The target is a DUF3833 domain-containing protein from Alphaproteobacteria, and the sequence used here may be just one domain of it. Its binding site is a patch of β-strands and adjoining loops, where aliphatic and aromatic side chains lie among polar, often basic, residues.

Target sequence: MKNIIYLFIFLLINACSNMKLEDYKDKKPILKLEEYFNGKTIARGVFEDRFGNIKKSFKVFIDGSWDGKYLILKEDFIYDDGTKDYREWKLTKDQNNPNHYSGYADGVIGTASGSVSGNAFNWKYGFKLKVGNSTLNVKFDDWMFLQEDGYLINIAKVKKFGITLGRVILFFEKK

Starting binder sequence: DDEDDDEDDEDLEDRTDALGASLLEYYEERGEVDGESSFEFLQELEDKIIEAVENGIDTVEDFLAAQ

Here is the predicted structure of the unmutated complex.
Amino acid sequence: MKNIIYLFIFLLINACSNMKLEDYKDKKPILKLEEYFNGKTIARGVFEDRFGNIKKSFKVFIDGSWDGKYLILKEDFIYDDGTKDYREWKLTKDQNNPNHYSGYADGVIGTASGSVSGNAFNWKYGFKLKVGNSTLNVKFDDWMFLQEDGYLINIAKVKKFGITLGRVILFFEKK
Amino acid sequence: DDEDDDEDDEDLEDRTDALGASLLEYYEERGEVDGESSFEFLQELEDKIIEAVENGIDTVEDFLAAQ
């Protein structure tokens, strides 16, 4: 029984922690959405359900343009079952806080908003998620972390009733 | 209790979240919902859960009794 003690230590650690933007303020490279997403990017990712199972894989082709006021992101999704989807974001910077962005896309409830800090970006919005022939109102809590060499890691939680129903995990490559 | 006025929108949201989460867990423990079907389950019950909380139903037991 003497070799079991070290195994249970991992079970006692509370892994429930919330990421804060301020923790990334000194991290590099510096993320600016209108710089990173200007032009073409490709993302690949998965949806992980609340029990840790990978349920879907997909690609996103993104064509972004910045005109000095609006960042337009045209996103073409291709899922592993062959279905496709399109989303277009229109983002702008807050006049009083250039680290803060707000935006809209079809299906968004109200206004999406978020801020950058160092290499990180946190984006939050409500969304009418298609479920079968209907919709479910969910909340996205979306994090992006710029890496070196034009790569970006994106982890978004999909929440309903305060529960994380799953995560979208994406790797972006700027072209 | 008139001194604890009906709460603002955030208290209603917290109670809705608590009931919705408890209902999802209740059916998951019974094997009736899994990670794949949880979206459809919640889509089917979303409006009922919100309405139940607005009418003062805060527990799984009371929700089920009202169905």

The binder is a 67-residue minibinder that meets the site with two helices. Helix 1 reaches the target's Arg50, Phe51, Lys139, Phe161 and Ile163, while helix 2 lies across the strands bearing the target's Phe47, Val131, Leu136, Lys160 and Leu165. All structures and outcomes here are computational predictions, and none has been confirmed by experiment. Each mutant is compared with the parent, meaning the best design up to that point.

## Mutant 1: T16Y+E28Q

T16Y+E28Q is predicted to bind worse than the starting design. In helix 1, the binder's Tyr16 rests on target Phe161, as threonine does in the parent. Binder Gln28 still touches target Phe51, but a hydrogen bond replaces the salt bridge to target Arg50. Losing that charge pair is a plausible cost, though its effect cannot be separated from that of the bulkier tyrosine.

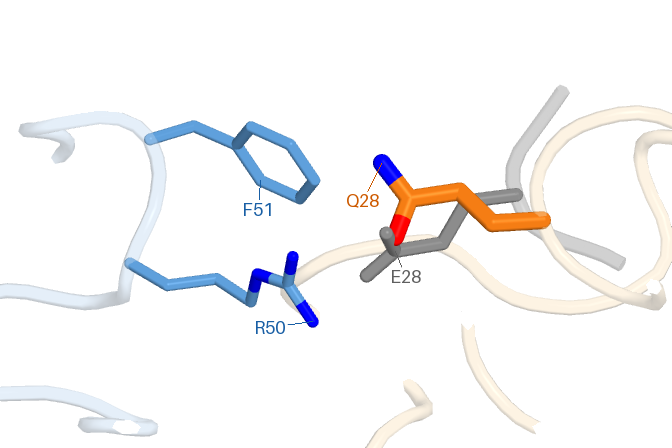
E28Q beside target Arg50 and Phe51, with the old side chain in gray, the new one in orange and target residues in blue. Here and below, any dashes link polar atoms that lie close in one sampled model; the text follows the consensus of the predictions, so the two can differ.

## Mutant 2: E13K+E46Q

With E13K+E46Q, predicted affinity is essentially unchanged, and the parent stays. Binder Lys13 puts a positive charge near target Lys139, where glutamate forms a salt bridge. In helix 2, binder Gln46 trades a salt bridge with target Lys160 for a hydrogen bond, stays against target Leu136 and bonds to the backbone of target Thr135. A loss at one position may offset a gain at the other, or both may matter little.

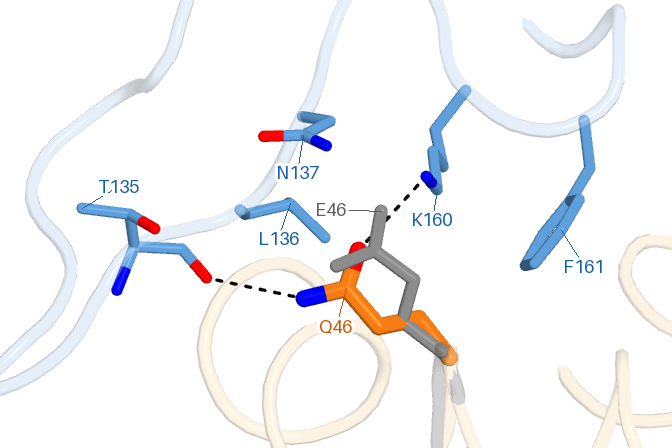
E46Q with target Thr135, Leu136, Asn137, Lys160 and Phe161.

## Mutant 3: F39A+Q43T

F39A+Q43T comes out behind in the prediction. The binder's Phe39, in helix 2, spans a hydrophobic patch of target Phe47, Leu129, Val131, Val158 and Leu165, of which alanine reaches only Val131. Binder Thr43 merely grazes the target and lacks glutamine's hydrogen bond to target Ser134. The vacated patch seems the likelier cause, but either substitution could contribute.

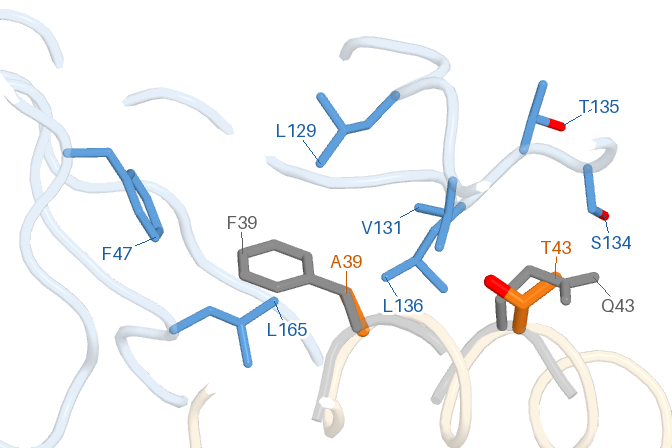
F39A+Q43T with target Phe47, Leu129, Val131, Ser134, Thr135, Leu136 and Leu165.

## Mutant 4: T16I+A21V

The T16I+A21V mutant is expected to be a weaker binder. Both helix 1 positions keep their partners, Ile16 meeting target Phe161 and Val21 meeting target Ile163. However, binder Leu24 shifts from target Ile163 to Arg50, and binder Glu46 leaves target Leu136. The larger side chains may nudge the binder out of a close fit, outweighing their added hydrophobicity.

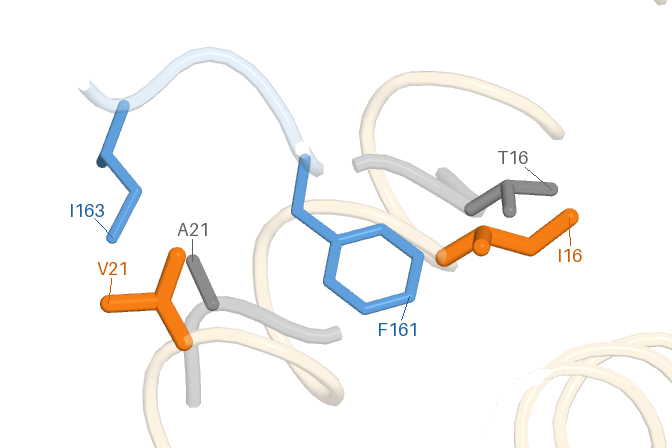
T16I+A21V next to target Phe161 and Ile163.

## Mutant 5: E13Q+G35N

Predicted affinity decreases with E13Q+G35N. Binder Gln13 gives up the salt bridge to target Lys139 and finds no lasting partner. In the binder's loop, Asn35 leans on target Phe51, which glycine only brushes, while binder Glu28 loses that ring and binder Leu24 loses target Ile163. The missing charge could be responsible, as could a loop deprived of glycine's flexibility.

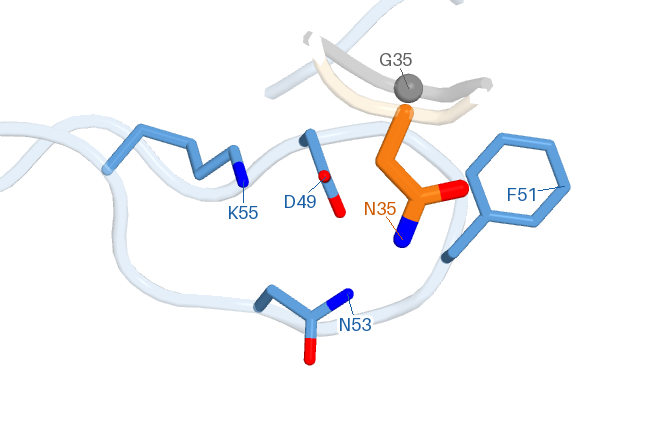
G35N near target Asp49, Phe51, Asn53 and Lys55.

## Mutant 6: D17Q+L42K

D17Q+L42K is predicted to bind far worse. In the parent, binder Asp17 lies against target Phe161, and binder Leu42, in helix 2, nestles among target Leu136, Lys160, Phe161 and Leu165. The mutant cannot be placed reliably on the target, so its contacts are unknown. Burying a lysine among nonpolar groups and beside another lysine is probably costly, although D17Q may share the blame.

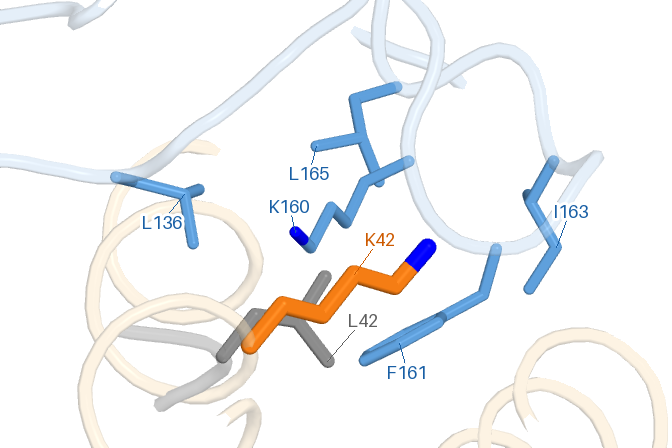
L42K laid onto the parent's pose, with target Leu136, Lys160, Phe161, Ile163 and Leu165.

## Mutant 7: F39P

F39P is inferior by the computed score. Like alanine, proline at binder position 39 touches only target Val131. Contacts also rearrange further away, with binder Thr16 leaving target Phe161 as binder Leu24 and Glu46 move onto it. Proline may disturb helix 2, but its failure to cover the hydrophobic patch could be explanation enough.

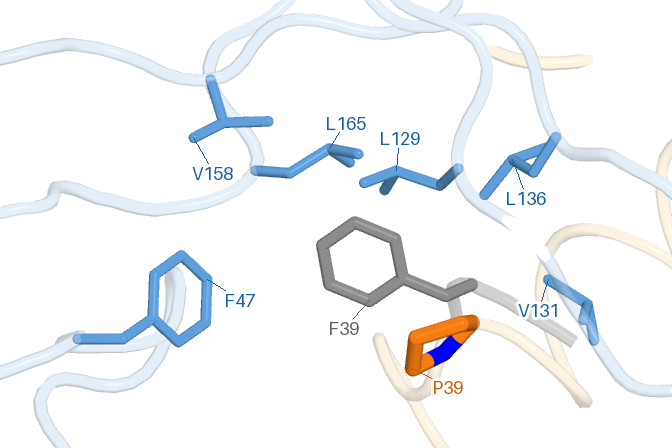
F39P with target Phe47, Leu129, Val131, Leu136, Val158 and Leu165.

## Mutant 8: L42E

Predicted affinity decreases sharply with L42E. Leucine's contacts with target Leu136, Lys160, Phe161 and Leu165 give way to a complex too uncertain to interpret. Because this substitution stands alone, the loss belongs to binder position 42. Even a charge complementary to target Lys160 fares badly, which suggests that this pocket needs a nonpolar occupant.

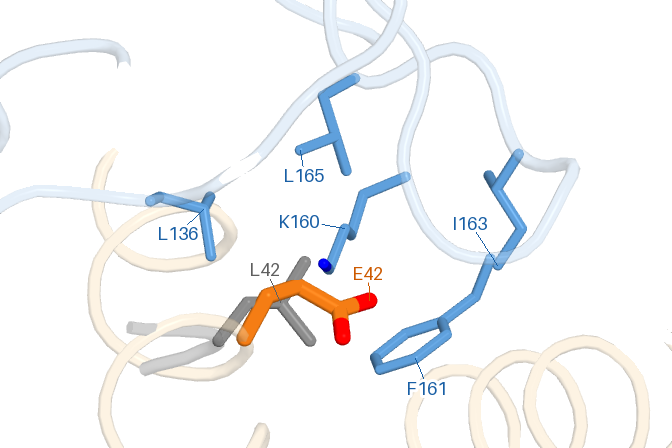
L42E with target Leu136, Lys160, Phe161, Ile163 and Leu165.

## Mutant 9: F39L

The F39L mutant is expected to be a weaker binder. Binder Leu39 keeps target Leu129 and Val131 but no longer reaches Phe47, Val158 or Leu165. Hydrophobic character alone therefore seems insufficient here, and the longer, flatter aromatic side chain probably covers the patch more fully.

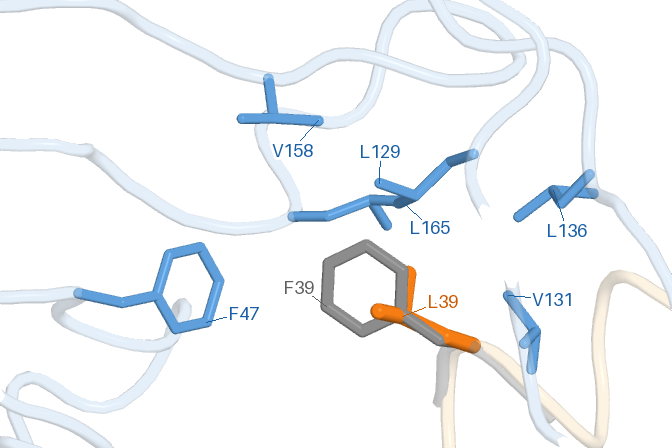
F39L facing target Phe47, Leu129, Val131, Leu136, Val158 and Leu165.

## Mutant 10: D17L+D34I

D17L+D34I comes out far behind in the prediction. In the parent, binder Asp17 touches target Phe161, and the binder's loop residue Asp34 skims target Phe51. The mutant has no dependable binding arrangement, and these modest contacts do not explain so large a drop. Both mutants that replace Asp17 fare very poorly, hinting that it matters, but each carries a second substitution.

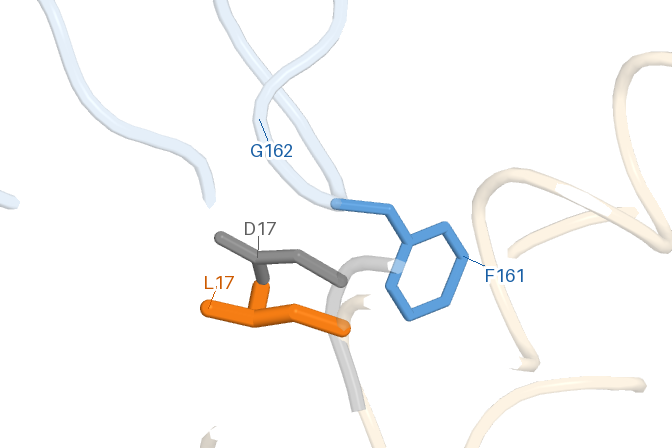
D17L beside target Phe161 and Gly162.

## Mutant 11: L42F

L42F is predicted to bind better, and it replaces the starting design as the parent. Binder Phe42 meets the same target residues as leucine, namely Leu136, Lys160, Phe161 and Leu165, and binder Leu24 gains a contact with target Arg50. The ring probably fills the pocket more completely while keeping it nonpolar, a reading consistent with the poor showing of lysine and glutamate there.

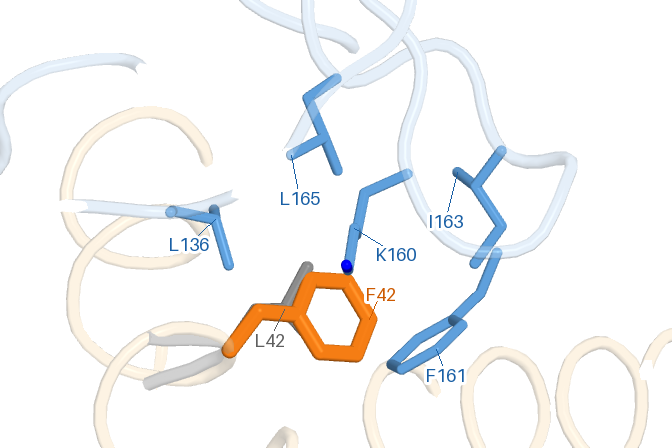
L42F among target Leu136, Lys160, Phe161, Ile163 and Leu165.

## Mutant 12: F42G+E46D

F42G+E46D is inferior to the new parent by the computed score. Binder Gly42 has no side chain to fill the pocket and hardly reaches target Leu136 and Phe161. Binder Asp46 preserves the salt bridge to target Lys160 but loses the packing against it, and binder Thr16 and Leu24 also shed contacts. An empty pocket and glycine's low helix propensity are likely causes, though the shorter acid may contribute.

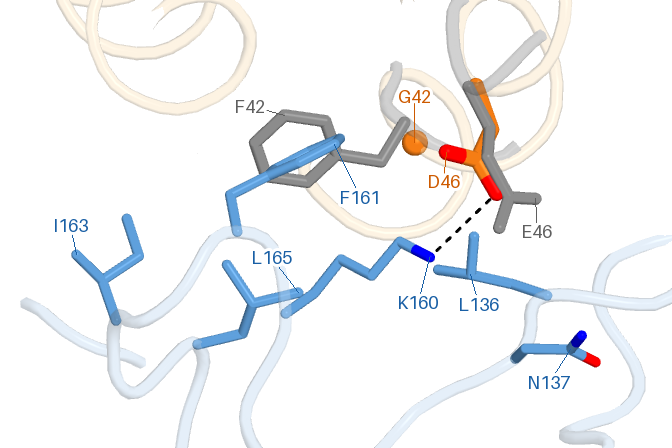
F42G+E46D with target Leu136, Asn137, Lys160, Phe161, Ile163 and Leu165.

## Mutant 13: T16M+F39L

With T16M+F39L, predicted affinity decreases. Binder Met16 keeps threonine's contact with target Phe161. Binder Leu39 this time touches target Phe47, Val131 and Leu165 while missing Leu129 and Val158. Leucine again covers only part of the patch, in line with the result for F39L alone, and methionine's own effect remains unresolved.

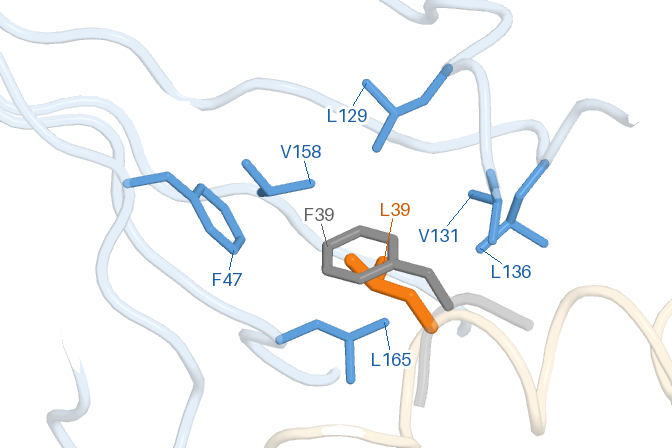
F39L amid target Phe47, Leu129, Val131, Leu136, Val158 and Leu165.

## Mutant 14: S22A+Q43A

S22A+Q43A comes out ahead in the prediction, and both substitutions join L42F in the parent. Binder position 22, in helix 1, has no persistent target contact before or after. Binder Ala43 stays against target Val131 but gives up glutamine's packing and hydrogen bond with target Ser134. The contacts do not account for the gain. Alanine favors helices, so either substitution might help by steadying the binder's fold.

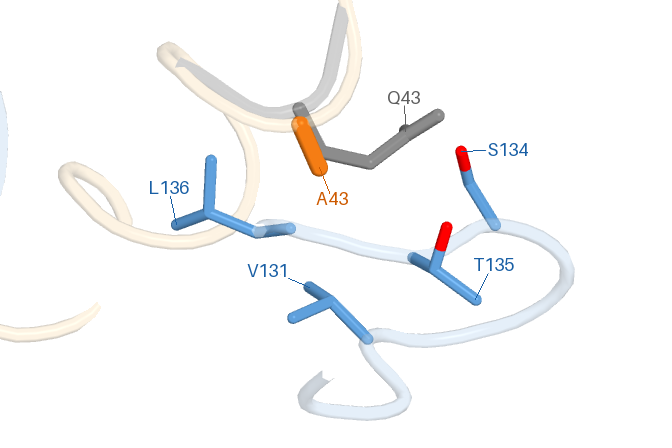
Q43A beside target Val131, Ser134, Thr135 and Leu136.

## Mutant 15: E46Q+V53A

The E46Q+V53A mutant is expected to be a stronger binder and is carried forward. Binder Gln46 replaces the salt bridge to target Lys160 with a hydrogen bond, adds bonds to the backbone of target Thr135 and Asn137, and extends its packing to target Phe161. Unlike a carboxylate, its amide can both donate and accept hydrogen bonds, which may suit this exposed backbone. Binder Phe39 also gains target Leu136, and binder Ile50 gains target Phe161.

Binder position 53 has no regular target contact as either valine or alanine, although an indirect effect is possible. A helpful E46Q would fit mutant 2 if E13K cancels the benefit there, but neither mutant isolates it.

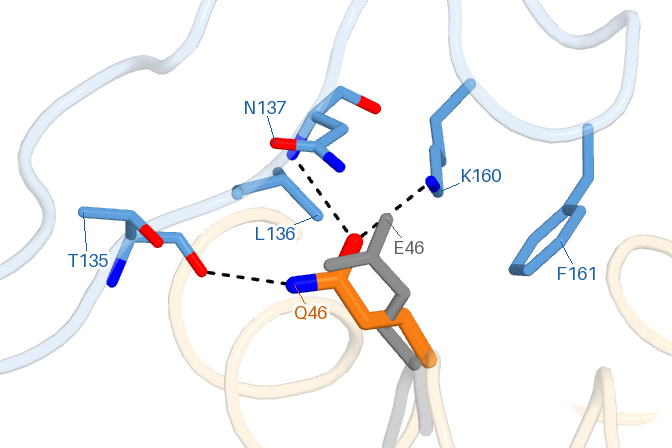
E46Q alongside target Thr135, Leu136, Asn137, Lys160 and Phe161.

## The final design and the target's preferences

The best design overall is S22A+L42F+Q43A+E46Q+V53A, which is predicted to bind far better than the starting design and has a confidently modelled interface.

Final binder sequence: DDEDDDEDDEDLEDRTDALGAALLEYYEERGEVDGESSFEFFAELQDKIIEAAENGIDTVEDFLAAQ

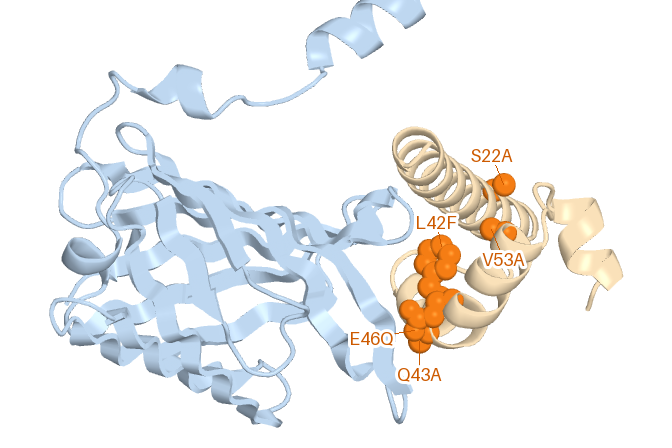
The whole final complex, with the target in pale blue, the binder in pale orange and the side chains that differ from the start as orange spheres.

The predictions favor an interface carried by two aromatic residues on the binder's helix 2. Phe39 spans the target patch around Phe47, Val131 and Leu165, while Phe42 fills the pocket between target Leu136, Lys160, Phe161 and Leu165. Beside them, the favored design has a small alanine at binder position 43 and a glutamine at 46 that bonds to the target backbone, although the support for both comes from paired substitutions.

On helix 1, the predictions lean toward keeping binder Glu13 and Glu28 opposite target Lys139 and Arg50, retaining binder Asp17, and leaving positions 16 and 21 small, again on paired evidence. They argue most clearly against placing a charge at binder position 42 and against replacing the ring at position 39 with a smaller side chain, even a hydrophobic one.